The target is a response regulator from Thiothrix, or possibly just one domain of that protein.

Target sequence: MAKILVVDDDKLTRMMLNDALSEAGHQVIEADDGKKVATLLKQHFPHILITDIIMPDQEGIETILQMKREHPALPIIAISGHYNYLKMAETFGASAIMLKPIDEAQLLKNIDELLASL

The site lay mostly on helices, with a short adjoining loop, and offered a mixture of hydrophobic, polar and charged side chains. The binder was a nanobody, numbered here sequentially along its chain instead of by an antibody convention.

Starting sequence: EVQLVESGGGLVRAGGSLRLSCAASLRPSSDIEQAFGWFRQDPGKEREFVAAINWSNGRTSYPDSVKGRFTISKDNARNAVYLQMNNLKPEDTAVYYCAVFSYYLKEFKIQEYWGQGTQVTVSS

Structure prediction before any mutation:
Amino acid sequence: MAKILVVDDDKLTRMMLNDALSEAGHQVIEADDGKKVATLLKQHFPHILITDIIMPDQEGIETILQMKREHPALPIIAISGHYNYLKMAETFGASAIMLKPIDEAQLLKNIDELLASL
Amino acid sequence: EVQLVESGGGLVRAGGSLRLSCAASLRPSSDIEQAFGWFRQDPGKEREFVAAINWSNGRTSYPDSVKGRFTISKDNARNAVYLQMNNLKPEDTAVYYCAVFSYYLKEFKIQEYWGQGTQVTVSS
């Protein structure tokens, strides 16, 4: 299936996403901090980045902008409990946005659509 | 520094239209990625996102509350953005702010610049 990097500082959200994605046959790489994203991309070459946009130390919007510059083909799914922040993430180039709490069926559908367009 | 000047606000009846304009004093360079946005705020409340446009590629975003009624557009030659507001409702009454979010590629930082705001009042 695919290798997916999941970034969220909330452990329960990371566990739920890992469980759903792994059950669908994807390989999941986790990070609890946006600062780790650049390193993990170089180490694992994931097909998709899923990132929370509000995290300690580095805002997710800055992460999206950095990744679109450095890895322009990498699809990014932005997640947040904050609708206005998701709309800014979409404006700056997130490939999909999802409001928490995450609908697992919609998440898997978004992933399938993004993988099909690679 | 970037200076933003909003115009086009005013009083309009419900169902009417207004066009807001926002002119920026500084053209972006190739080392800066920018998005322009419109936000609105009632006194004592948080600012609400209304519309945004990516300056480079024209990608737009809207909340559901205005989607289909409001349109953001840009004019590269005038370094300006516009918000066309159609089918206005009393709940659209607010101070509307233009903002620029600039990502400086060499510094890996975002800077926000905000206008002074323009009042939009929609009477029933």

All structures and binding effects described here were computed, and experiments might tell a different story. Each step mutated the parent, meaning the best design up to that point, and was compared with it.

The first step combined L105→F and E107→T in CDR3, and predicted binding was improved. The starting nanobody could not be placed reliably on the target, whereas the mutant could, with F105 lying against target R69. An aromatic ring suits the long chain and flat, charged end of arginine. T107 made no lasting contact, but removing a negative charge may also have mattered, so neither mutation could take sole credit. Both were carried forward.

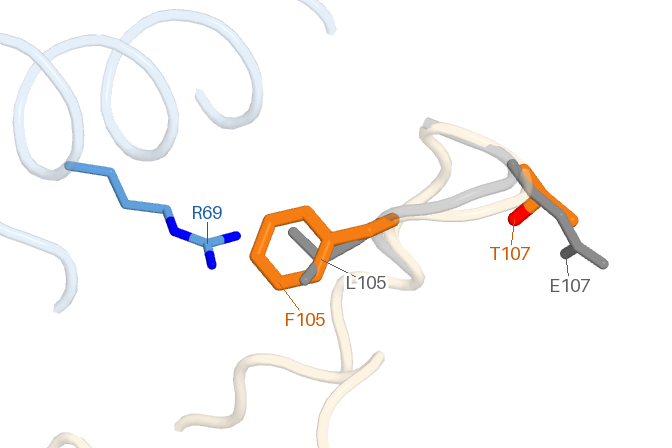
L105→F and E107→T near target R69, with the old binder laid onto the new pose, old side chains in gray, new ones in orange and target residues in blue. The close-ups each come from a single predicted structure, whose polar contacts are dashed; the description keeps to bonds found in a majority of the models.

I110→L, also in CDR3, came out ahead in the prediction. Isoleucine had rested against target Q58 and I61; leucine met I61 and E62, and its backbone formed a hydrogen bond to E62. The two side chains are the same size but branch at different points, which probably let the loop settle more comfortably against the helix. This design became the parent.

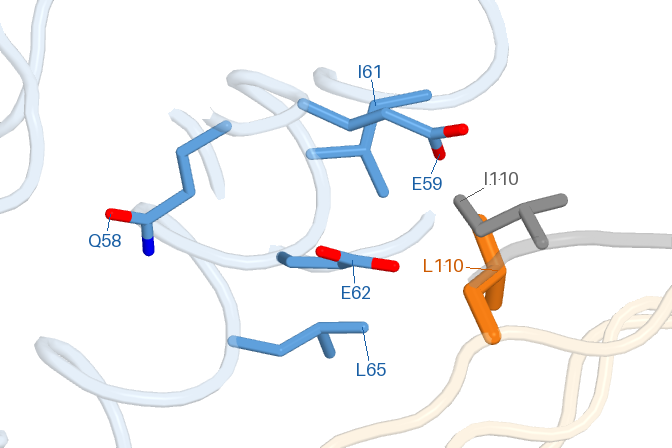
I110→L with target Q58, E59, I61, E62 and L65.

N57→S in CDR2 together with F108→G in CDR3 was expected to reduce affinity sharply. Binder position 57 stayed clear of the target with either side chain. F108 had leaned on target Q66, while glycine only grazed E62. Losing the ring or loosening the loop may have been costly in this particular parent, but the step did not separate the two mutations. Both were dropped.

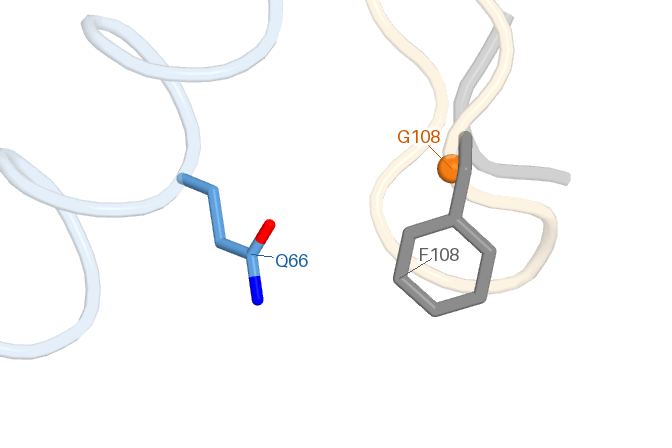
F108→G with target Q66.

The next step brought Q34→V in CDR1 with Y104→S and K106→D in CDR3, a combination favored by the calculation. Binder position 34 only brushed target F92 before and after, and positions 104 and 106 had no persistent contact in either design. The contacts therefore did not explain the gain, which might have come from loop shape or charge. All three mutations passed into the new parent.

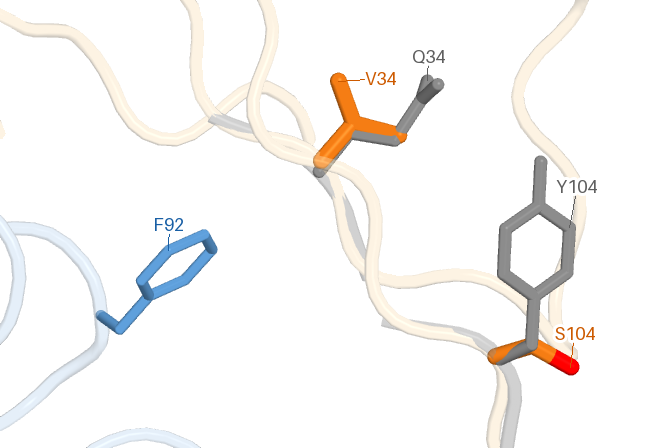
Q34→V and Y104→S with target F92.

With N57→S alone, predicted binding was unchanged. Neither asparagine nor serine engaged the target, and a salt bridge that appeared elsewhere, between binder D31 and target R69, brought no evident benefit. The parent was retained.

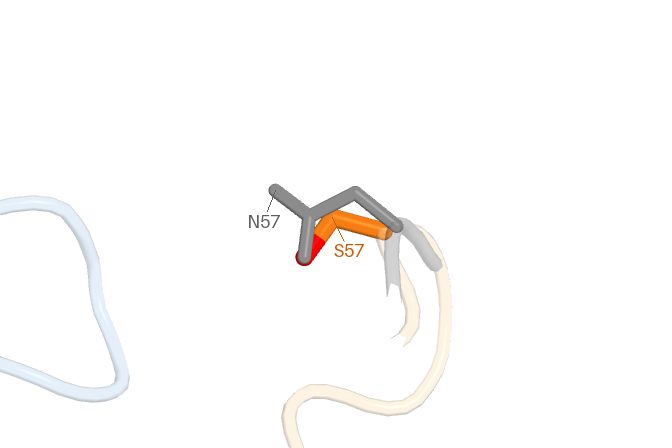
N57→S, with no target residue close enough to be drawn.

A52→Q in CDR2, paired with F101→L in CDR3, was predicted to be severely damaging. In the parent, A52 sat against target M88 and T91, and F101 against M88 and F92; the mutant had no reliable placement at all. Glutamine may have crowded a tight, largely nonpolar space, and leucine may have filled its own space poorly. The pair was discarded without showing how the blame divided.

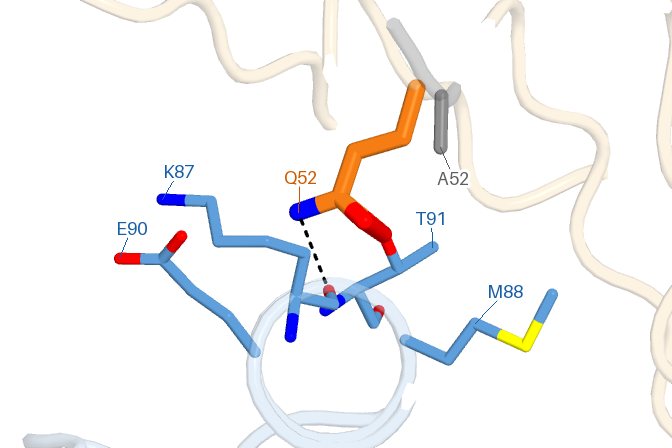
A52→Q with target K87, M88, E90 and T91.

A35→L in CDR1 came out far behind in the prediction. Alanine had contacted target F92, and leucine reached both F92 and T91, with the D31–R69 salt bridge appearing again. However, binder A52 lost its contact with target M88. The larger side chain probably wedged apart surfaces that already fitted closely, so added contact at one position came at a cost to another. Alanine stayed.

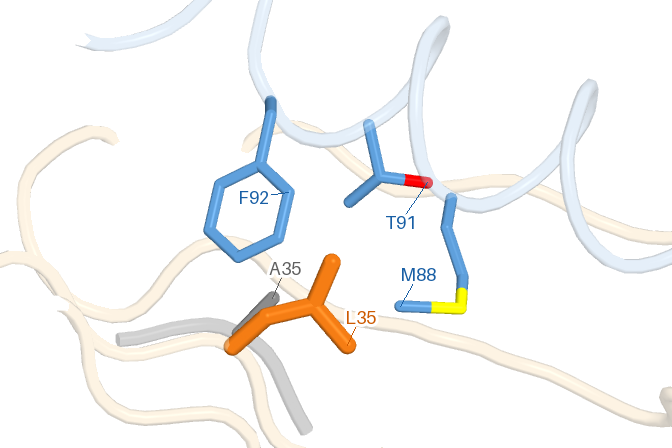
A35→L with target M88, T91 and F92.

A35→Y with the CDR2 mutation S61→H was strongly disfavored by the calculation. The nanobody adopted a different pose, in which Y35 touched target I61, E62, L65, M88 and F92 and hydrogen-bonded to E62. Binder S61 had hydrogen-bonded to target E90 and T91, whereas histidine bonded to E62 and R69 and lay against L65. One or both bulky residues presumably did not fit the original arrangement, and the new contacts did not compensate. Neither mutation was kept.

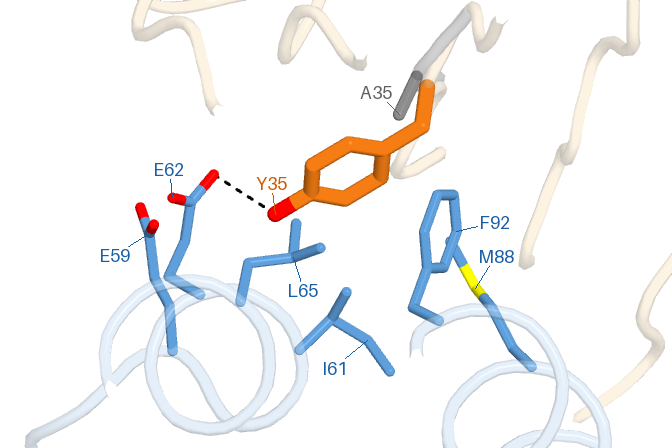
A35→Y with target E59, I61, E62, L65, M88 and F92, the old binder laid onto the new pose.

Y103→F and F108→G, both in CDR3, were predicted to be tolerated, without a gain. Y103 had covered target E62, L65 and Q66 and hydrogen-bonded to Q66; phenylalanine kept only E62 and L65. Binder F105 picked up Q66, and L110 reached target F92. In this parent F108 merely skimmed E62 and Q66, and glycine still skimmed E62, so there was apparently little to lose. The parent stood.

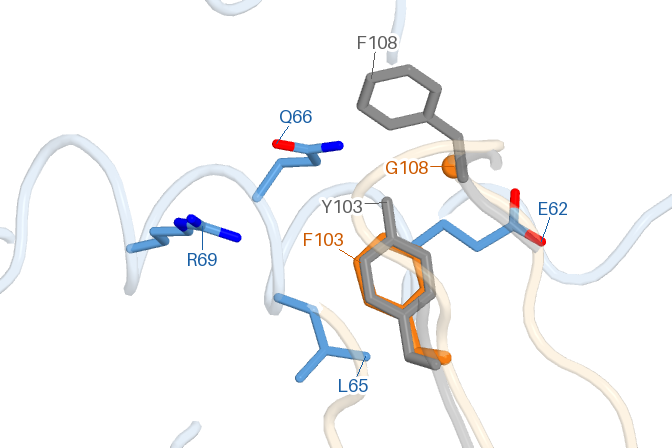
Y103→F and F108→G with target E62, L65, Q66 and R69.

F108→G by itself left predicted binding essentially unchanged and was not adopted. Only a faint contact with target Q66 disappeared. Both mutations from the costly N57→S and F108→G pair had now proved neutral singly, suggesting that the earlier loss depended on their combination or on the older parent, where F108 met Q66 more fully.

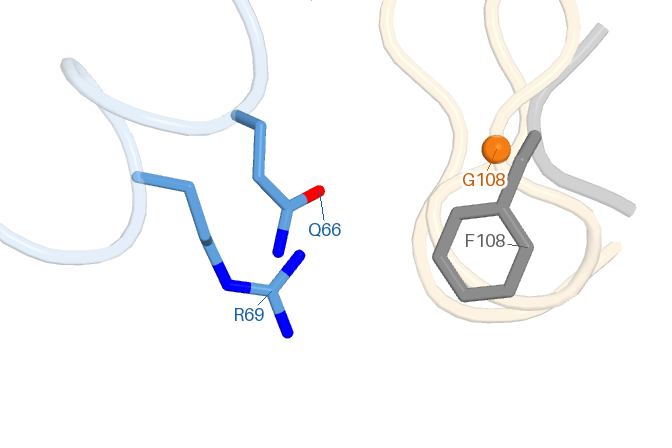
F108→G with target Q66 and R69.

S29→T in CDR1 with Y103→F came out level with the parent in the prediction. Binder position 29 remained off the interface, and F103 again gave up target Q66 while holding E62 and L65. The D31–R69 salt bridge returned, but the parent was not replaced.

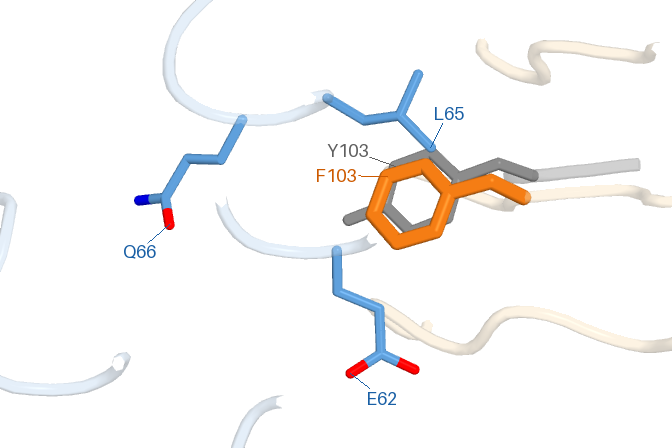
Y103→F with target E62, L65 and Q66.

Combining N57→S, Y103→F and F108→G was expected neither to enhance nor to reduce affinity. S57 had no target partner, positions 103 and 108 let go of target Q66, and binder L110 gained contact with F92. The once costly pair was thus tolerated in this background, a reminder that a mutation's effect can depend on the surrounding sequence. None of the three was carried forward.

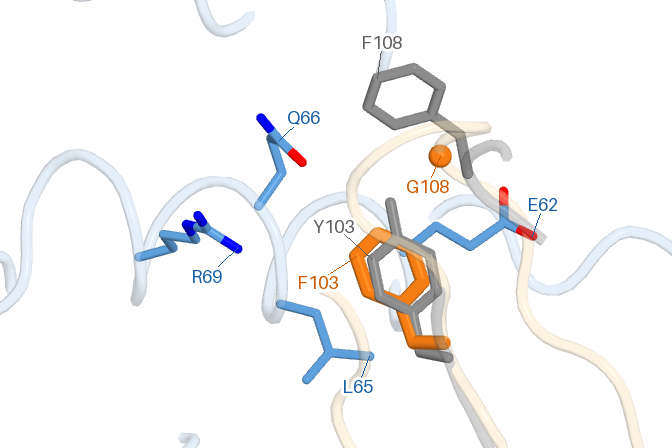
Y103→F and F108→G with target E62, L65, Q66 and R69.

When P28→I in CDR1 accompanied Y103→F and F108→G, the calculation showed no clear preference. Neither proline nor isoleucine held on to the target, and binder F105 took up the Q66 contact that the two CDR3 mutations relinquished. The rigidity of proline seemed unnecessary here, and the parent remained.

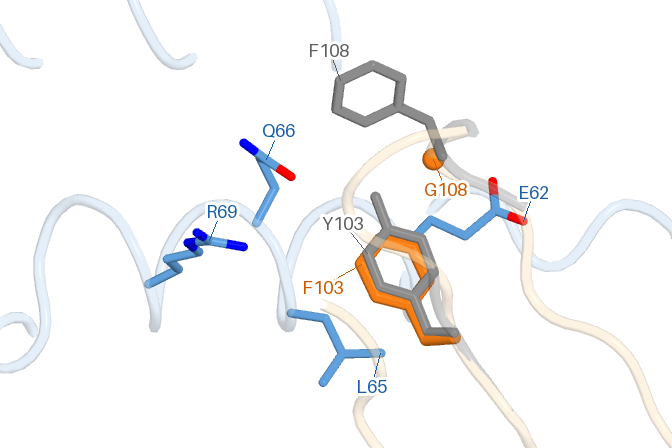
Y103→F and F108→G with target E62, L65, Q66 and R69.

Y103→F on its own was predicted to be neutral. Removing the hydroxyl cost the hydrogen bond and contact with target Q66, while the ring stayed against E62 and L65. Water can substitute for an exposed hydrogen-bond partner, which may explain why the bond was dispensable. With nothing gained, tyrosine was kept.

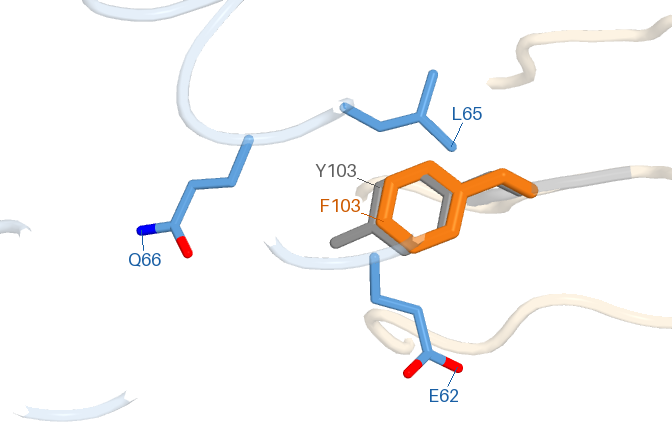
Y103→F with target E62, L65 and Q66.

A35→P greatly reduced predicted binding and was rejected. Where alanine had nestled against target F92, proline left the nanobody without a dependable pose. Proline adds bulk, restricts the backbone and lacks an amide hydrogen, any of which could have disturbed the fit. Together with the leucine and tyrosine variants, this suggested a position with little room for change.

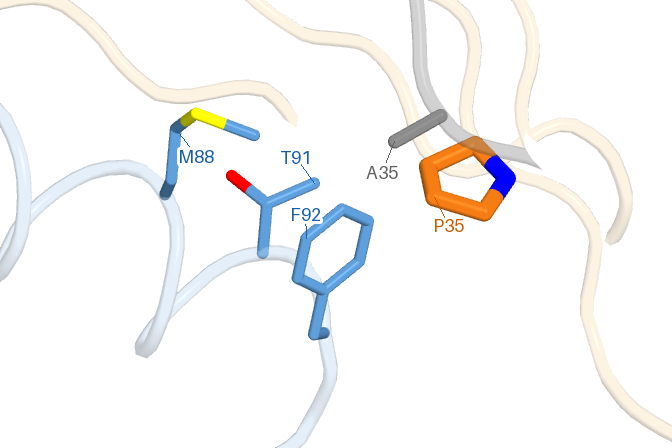
A35→P with target M88, T91 and F92.

S29→T alone made no appreciable difference to predicted binding. Like serine, threonine formed no stable contact with the target. The D31–R69 salt bridge appeared once more without an advantage, and the parent was left as it was.

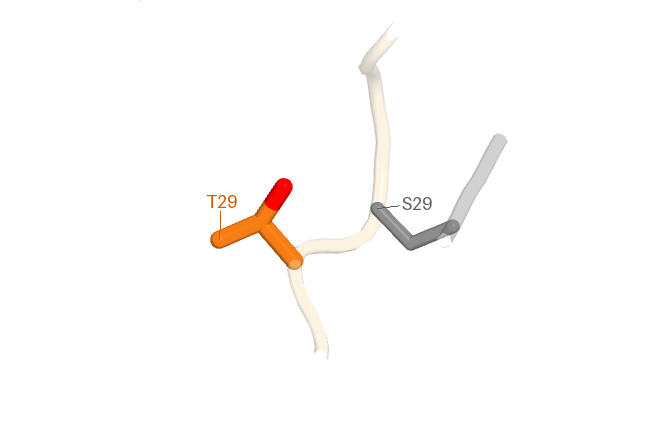
S29→T with the old binder laid onto the new pose and no target residue close enough to be drawn.

F101→L alone was predicted to be highly damaging. Leucine still touched target M88 and F92, as phenylalanine had, and binder F39 gained contact with M88. Yet binder A52 lost both M88 and T91, and S61 lost its hydrogen bond to T91. The broad ring probably set the position of the nanobody so that CDR2 could meet the helix. This mutation, which was not kept, could by itself have accounted for the loss seen earlier with A52→Q.

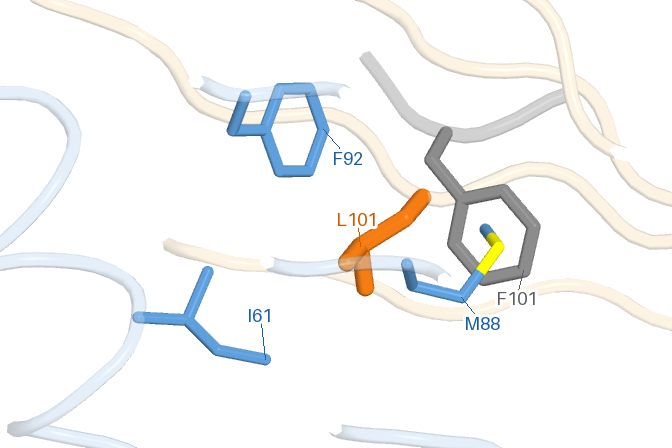
F101→L with target I61, M88 and F92.

The best design overall was the parent established at the fourth step, carrying Q34→V, Y104→S, L105→F, K106→D, E107→T and I110→L. It came out far ahead of the start in the prediction, with a confidently modelled interface.

Final sequence: EVQLVESGGGLVRAGGSLRLSCAASLRPSSDIEVAFGWFRQDPGKEREFVAAINWSNGRTSYPDSVKGRFTISKDNARNAVYLQMNNLKPEDTAVYYCAVFSYSFDTFKLQEYWGQGTQVTVSS

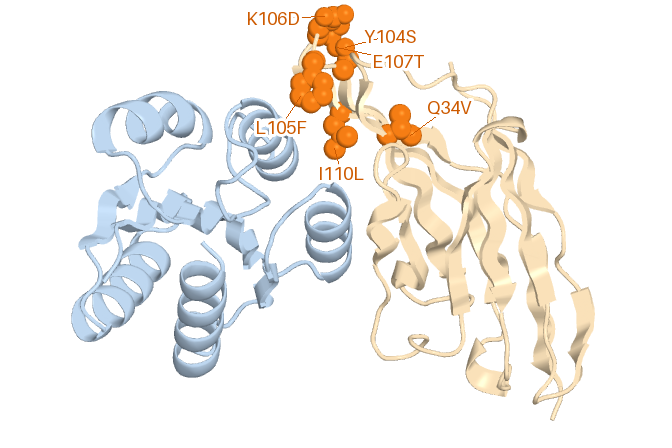
The whole final complex, with the target in pale blue, the binder in pale orange and side chains that differ from the start as orange spheres.

For this target, the predictions favored a close fit around its M88, T91 and F92, with an aromatic ring at binder position 101 and a small alanine at 35. Binder A52 and S61 also met this patch, the serine through hydrogen bonds to target E90 and T91, although neither was mutated alone. Along the target helix from I61 to R69, the calculation preferred leucine to isoleucine at binder position 110 and accepted either tyrosine or phenylalanine at 103. Phenylalanine at 105, against target R69, belonged to a favored pair.

Other modelled contacts went untested. Binder E33 lay against target L65 and F92, N54 and R59 hydrogen-bonded to the target backbone between E90 and A94, and framework residues F39, R47, F49, Y62 and P63 covered target Y83, N84, K87 and M88. Binder positions 28, 29, 57 and 108 tolerated the substitutions tried in the best design, and neither the hydrogen bond to target Q66 nor the salt bridge to R69 seemed to matter much. The predictions argued against bulky residues or proline at binder position 35, against trading the ring at 101 for leucine, and against adding contacts at the expense of the fit around target M88, T91 and F92.